# A nanobody on the strands of MRA_1997

The binder covers a patch of β-strands, an adjoining turn and the end of a helix on the UPF0235 protein MRA_1997 of Mycobacterium tuberculosis. This surface mixes hydrophobic side chains, charged groups and exposed backbone.

Target sequence: MTDSVVVRVKPGSHKGPLVEVGPNGELIIYVREPAIDGKANDAVTRLLAAHLQLPKSRVKLVSGATSRFKRFRLSR

Starting nanobody: QLQLVESGGGLVQAGGSMRLSCAASRNIITFSVGWHRQAPGKQRELVAKILFGITDYADSVKGRFTISRDNTKNTVYLQMNSLKVEDTAVYYCAAFDLSTYETYWGQGTQVTVSS

Computed backbone of the complex, before any changes:
Amino acid sequence: MTDSVVVRVKPGSHKGPLVEVGPNGELIIYVREPAIDGKANDAVTRLLAAHLQLPKSRVKLVSGATSRFKRFRLSR
Amino acid sequence: QLQLVESGGGLVQAGGSMRLSCAASRNIITFSVGWHRQAPGKQRELVAKILFGITDYADSVKGRFTISRDNTKNTVYLQMNSLKVEDTAVYYCAAFDLSTYETYWGQGTQVTVSS
Repeated sequence: MTDSVVVRVKPGSHKGPLVEVGPNGELIIYVREPAIDGKANDAVTRLLAAHLQLPKSRVKLVSGATSRFKRFRLSR
Repeated sequence: QLQLVESGGGLVQAGGSMRLSCAASRNIITFSVGWHRQAPGKQRELVAKILFGITDYADSVKGRFTISRDNTKNTVYLQMNSLKVEDTAVYYCAAFDLSTYETYWGQGTQVTVSS
């Protein structure tokens, strides 16, 4: 299995764009984009890649398209 | 299942330096790994954490402690410089798996800073 992470997403949020790091290291990603037609998913991908200091091409949504908990594959 | 083993603790004089190691039983590249400490009569507190290249530190240790990782050895380090008596505590390694949201703890290592 390739390396993956699960993040919690808050779409349509005035707080966004923001990556919040919880006490254990959880990633909570706030985006202004609504949860419609993949708009929030694209914004989350950009923010996650920037936060992890990875090229966007190495960060891919692989499950949870309709979920607040989204899994991203991180390729090397 | 992930096992974490801390090492490097012991007795050191104030002003001295010490490096703690946290060896993981497998790949921790997608884990957020942190050092916590608990002094006698105090609540356990986060000291430092690292995820990929992103680090964060408690205000009380900023500038004195450095967290780092070596992914080829599945090991996370805490370099502690300019140690103070107040740094005396049991130090625990904790790893949070961002894939499963499970947390794993080591058994702890004692750090004692004498004046």

Every structure and outcome here is a computed view of the interface, not a laboratory measurement. Numbering is sequential along each chain, without an antibody scheme. All changes are in the binder, and each variant is compared with the running best, initially the starting nanobody.

## CDR2 and its neighboring loops

Q: Binder Asp56, in CDR2, has no steady hold on the target. Is Asp56Asn predicted to improve binding, or is it a liability?

A: It improves predicted binding and is carried forward. Asn56 only grazes target Val21, while binder Ile54 gains packing against target Glu20. Removing a negative charge may let the loop settle nearer that glutamate.

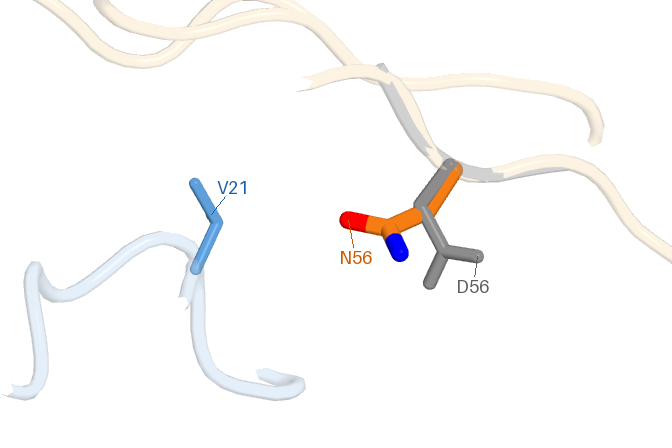
Asp56Asn beside target Val21, with the old side chain gray, the new one orange and the target blue. Throughout, dashed lines are the polar contacts of just the one model drawn; the discussion ignores those that don't recur across predictions.

Q: Binder Phe52 rests on target Leu27 and Leu52 and makes a backbone hydrogen bond to target His51. Binder Ser99 hydrogen-bonds to target Arg71. How does Phe52Arg + Ser99Met alter the interaction?

A: The modelled interaction is greatly diminished, with no reliable pose. Charge on a hydrophobic patch or loss of the serine hydroxyl could be responsible.

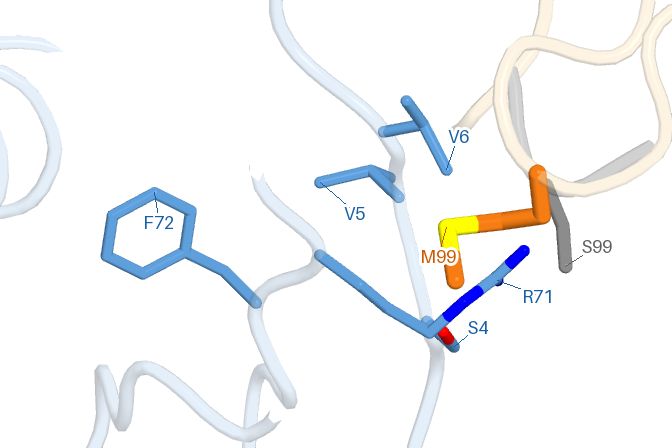
Ser99Met with target Ser4, Val6 and Arg71.

Q: Binder Ile29 brushes target Asp3 and Arg76, and binder Phe96 lies against target Gly25 and Glu26. Does Ile29Asp + Phe96Thr reduce affinity?

A: Yes, predicted affinity falls sharply, and the pose shifts. Asp29 finds no steady partner, while Thr96 touches and hydrogen-bonds to target Glu26. That bond may be a poor trade for an aromatic ring, but this trial cannot separate the changes.

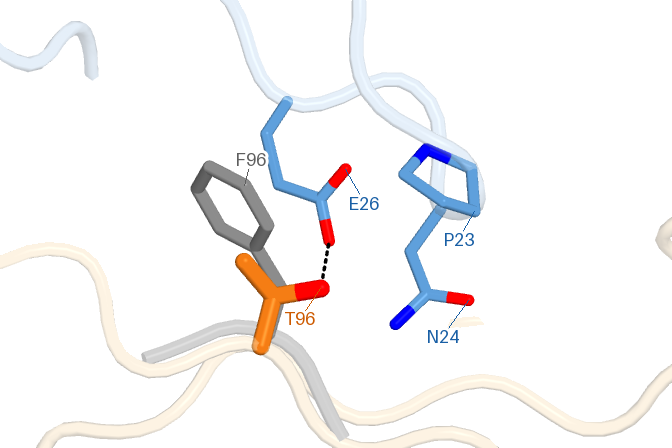
Phe96Thr with target Pro23, Asn24 and Glu26.

Q: Binder Lys49 leans on target Val21 and bonds to the backbone of target Gly22, while binder Leu51 covers target Val21 and Leu27. What is the impact of Lys49Tyr + Leu51Lys on binding strength?

A: Computed binding strength decreases greatly, and the binder cannot be placed with confidence. The pair plausibly removes a well-placed hydrogen-bond donor while pushing a charge among hydrophobic side chains.

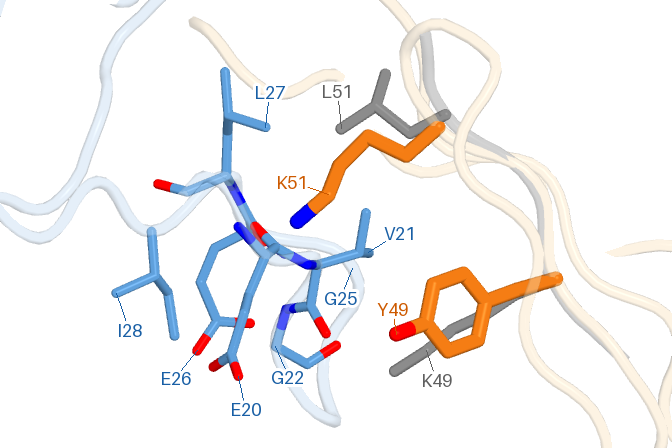
Lys49Tyr + Leu51Lys with target Val21, Gly22 and Leu27.

## The strand edge and the helix end

Q: Binder Tyr101, in CDR3, lies against target Val6, Glu26 and Phe69 and hydrogen-bonds to the Val6 backbone. Does Tyr101Phe make the binder bind better?

A: No, it is predicted to bind far worse. Phe101 keeps only the packing on Val6. Elsewhere, binder Ser32 and Phe52 lose their bonds to target Gly25 and His51, and binder Ile54 leaves target Glu20. The hydroxyl may steady this particular design, though that need not make it indispensable in others.

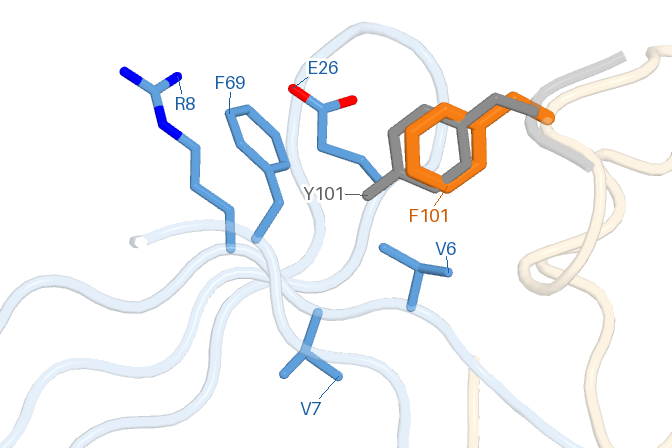
Tyr101Phe with target Val6, Glu26 and Phe69.

Q: Binder Leu51 and Phe52 together span target Val21, Leu27, His51 and Leu52. What does Leu51Tyr + Phe52Trp do to affinity?

A: It lowers predicted affinity greatly. Tyr51 meets target Leu27 and Leu52, and Trp52 meets target Leu52 and Leu74. However, binder Ser32 loses its bond to target Gly25, and binder Lys49 and Ile54 come off target Val21 and Val19, respectively. The larger rings may wedge their neighbors away.

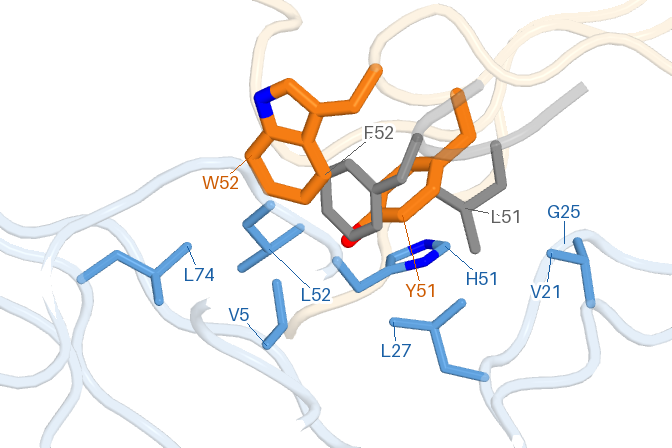
Leu51Tyr + Phe52Trp with target Val21, Leu27, Leu52 and Leu74.

Q: Binder Gly53 makes no lasting target contact. Does Gly53Asp improve binding, or is it a liability?

A: It is a predicted liability. Asp53 just reaches target Gln53, while binder Phe52 loses its packing on target Leu27 and its bond to target His51, and binder Ile54 leaves target Glu20. Glycine may permit a loop shape that positions both neighbors.

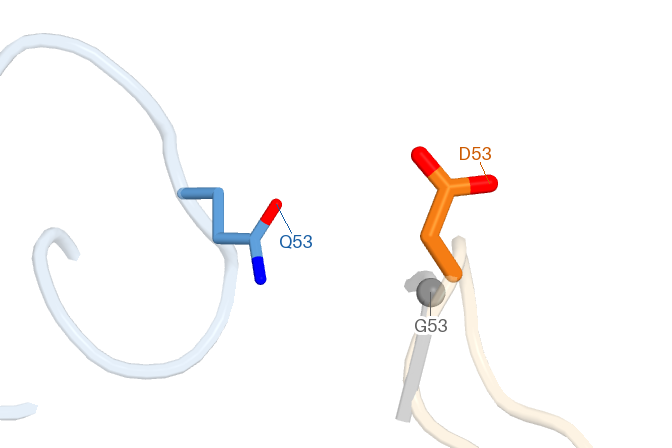
Gly53Asp beside target Gln53.

Q: Binder Phe52 sits on target Leu27 and Leu52, and binder Ser99 bonds to target Arg71. How does Phe52Glu + Ser99Phe alter the interaction?

A: The computed interaction is much diminished, and no dependable pose emerges. Either mismatch could explain it: a carboxylate facing leucines, or a bulky ring in a small polar site.

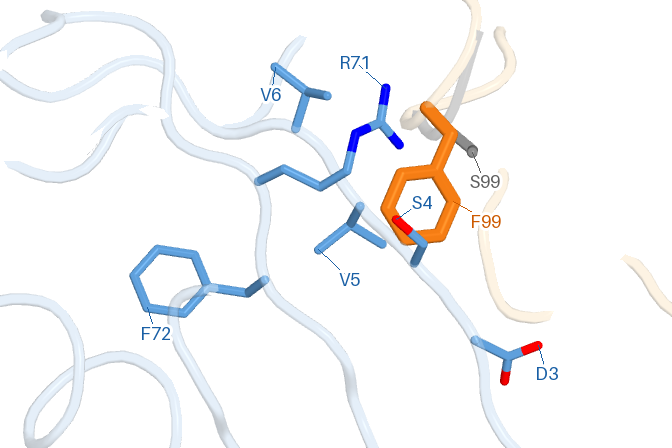
Ser99Phe with target Ser4, Val6 and Arg71.

Q: Phe52Leu alone replaces the binder residue touching target Leu27, His51 and Leu52. Does it reduce affinity?

A: Yes, it reduces predicted affinity. The new leucine keeps target Leu52 but loses target Leu27 and the bond to target His51. Hydrophobicity alone seems insufficient, and phenylalanine's shape probably helps bridge strand and helix.

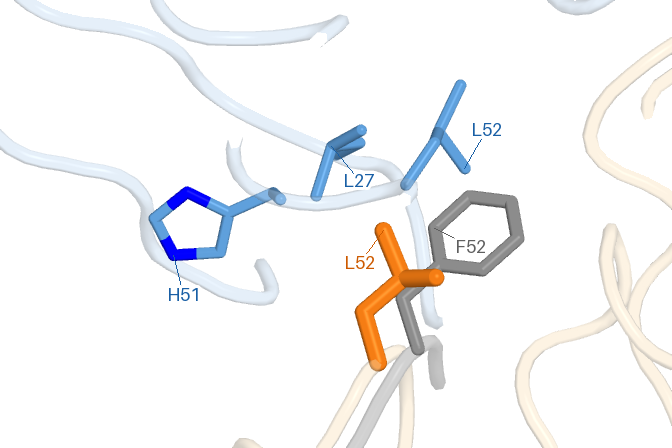
Phe52Leu with target Leu27, His51 and Leu52.

## CDR1 and CDR3 along the first strand

Q: Binder Thr30 touches target Asp3 and Val5, and binder Ser32 sits against target Gly25, bonding to its backbone. What is the impact of Thr30Leu + Ser32Thr on binding strength?

A: Predicted binding strength increases, and both changes join Asn56 in the running best. Leu30 contacts target Val5 and Leu74, while Thr32 keeps the Gly25 contacts and adds target Val21. The added hydrophobic packing apparently outweighs losing the bond from binder Phe52 to target His51 and the contact of binder Ile54 with target Glu20.

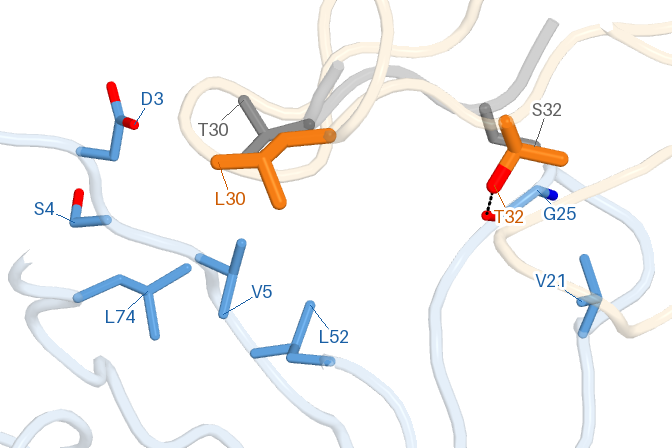
Thr30Leu + Ser32Thr with target Val5, Val21, Gly25 and Leu74.

Q: Binder Leu98 touches target Val5 and Glu26 and pairs backbone to backbone with target Val6. Binder Ser99 bonds to target Ser4 and Arg71. Does Leu98Gln + Ser99Asn make the binder bind better?

A: No, modelled binding is worse. Those contacts persist and Gln98 adds bonds to the backbone of target Gly25 and Leu27, but binder Tyr101 loses its bond to target Val6. The new bonds may not repay the cost of stripping water from the amides.

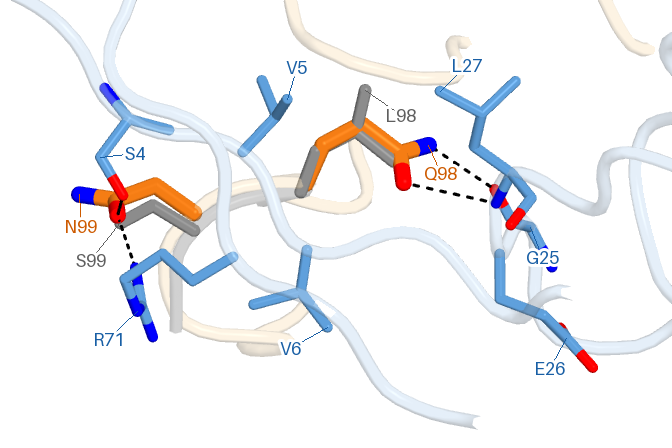
Leu98Gln + Ser99Asn with target Ser4, Val6, Gly25, Leu27 and Arg71.

Q: Binder Leu30 rests on target Val5 and Leu74, and binder Thr32 on target Val21 and Gly25. What does Leu30Ile + Thr32Gln do to affinity?

A: It lowers expected affinity steeply and leaves the pose uncertain. Glutamine may be too long for its site, or isoleucine's branching may fit poorly.

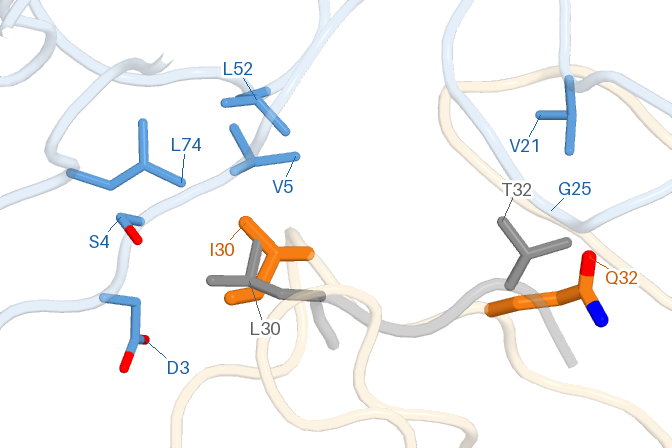
Leu30Ile + Thr32Gln with target Val5, Val21, Gly25 and Leu74.

Q: Binder Leu30 and Leu98 share target Val5 and also touch target Leu74 and Glu26, respectively. Does Leu30Asn + Leu98Thr improve binding, or is it a liability?

A: It improves predicted binding, and both changes are carried forward. Asn30 hydrogen-bonds to target Asp3 and Arg76, Thr98 retains the backbone pairing with target Val6, and both still touch Val5. Binder Ile29 settles on Arg76, and binder Phe52 gains Val5 and recovers its bond to target His51, although binder Thr32 leaves target Val21. The pair may suit this charged rim better, but neither change earns the credit alone.

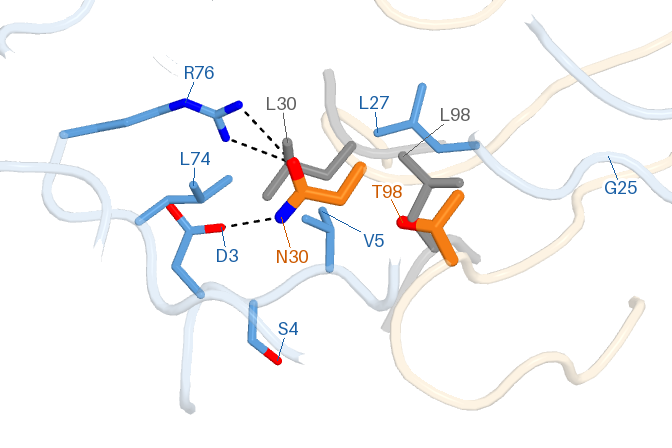
Leu30Asn + Leu98Thr with target Asp3, Val5 and Arg76.

## CDR3 across the turn and strand edge

Q: Binder Phe96 lies over target Asn24, Gly25 and Glu26. How does Phe96Gly alter the interaction?

A: The predicted interaction is severely diminished, with no trustworthy pose. Removing the ring probably uncovers the turn and loosens CDR3.

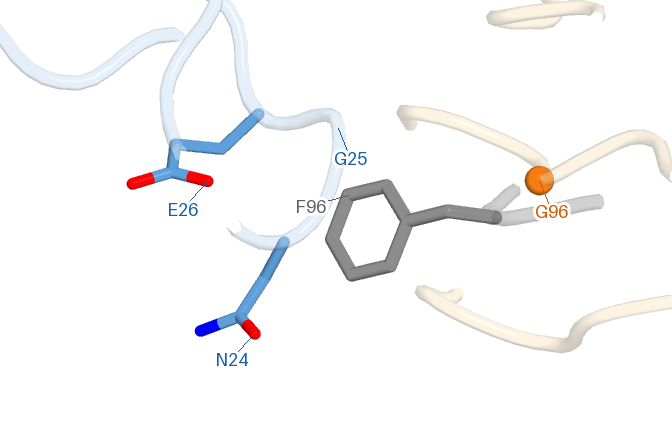
Phe96Gly with target Asn24, Gly25 and Glu26.

Q: Phe96Trp enlarges the binder ring covering target Asn24, Gly25 and Glu26. Does it reduce affinity?

A: Yes, computed affinity drops greatly. Trp96 keeps that packing and even bonds to the backbone of target Asn24, so the contacts do not explain the result.

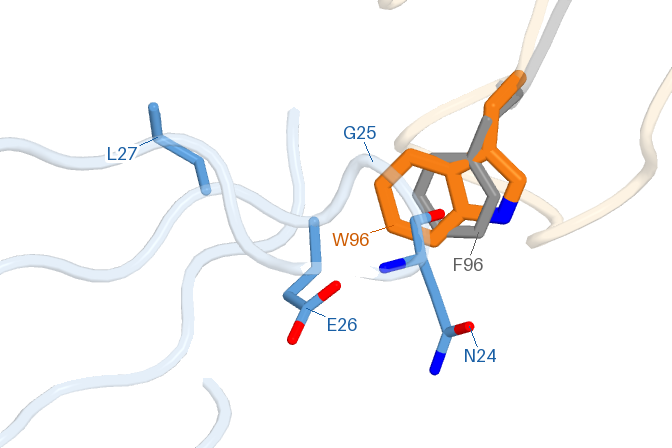
Phe96Trp with target Asn24, Gly25, Glu26 and Leu27.

Q: Binder Thr98 touches target Val5, binder Tyr101 touches target Val6, Glu26 and Phe69, and both bond to the Val6 backbone. What is the impact of Thr98Leu + Tyr101Leu on binding strength?

A: Predicted binding strength is about the same, so the running best stays. Leu98 keeps the threonine's contacts and adds target Glu26 and Leu27, while Leu101 retains only packing on Val6. Binder Phe52 leaves Val5, and binder Phe96 leaves target Asn24. Gains may offset losses, and the tyrosine's hydrogen bond appears dispensable in this combination.

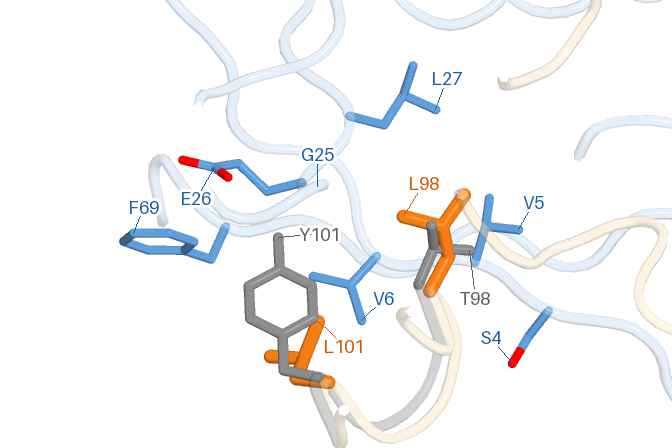
Thr98Leu + Tyr101Leu with target Val5, Val6, Glu26, Leu27 and Phe69.

## The whole interface

The best design in the series carries Thr30Asn + Ser32Thr + Asp56Asn + Leu98Thr. It is predicted to bind far better than the start, with a confidently modelled interface.

Best design: QLQLVESGGGLVQAGGSMRLSCAASRNIINFTVGWHRQAPGKQRELVAKILFGITNYADSVKGRFTISRDNTKNTVYLQMNSLKVEDTAVYYCAAFDTSTYETYWGQGTQVTVSS

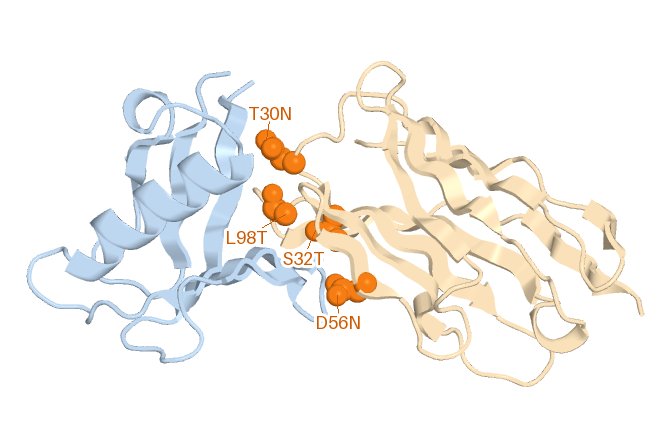
The final complex, with the target pale blue, the binder pale orange and side chains that differ from the start as orange spheres.

The predictions favor phenylalanine at binder position 52, over target Val5, Leu27 and Leu52, and at binder position 96, over the target's Asn24 to Glu26 turn. Leucine falls short at the former, and both glycine and tryptophan do far worse at the latter. Binder Lys49, Leu51 and Ile54 complete the packing around target Val21, with glycine preferred to aspartate at binder position 53 and asparagine to aspartate at 56.

Around this core, the predictions favor compact polar binder residues: Asn30 for target Asp3 and Arg76, Thr32 for target Gly25, Thr98 along target Val5 and Val6, and Ser99 for target Ser4 and Arg71. These preferences come from paired changes. At binder position 101, tyrosine is much preferred to phenylalanine, though leucine is tolerated alongside Leu98.

The predictions disfavor combinations that put charge or larger rings at binder positions 51 and 52, or longer side chains at 32 and 99. An added hydrogen bond is not, by itself, a reason to expect tighter binding.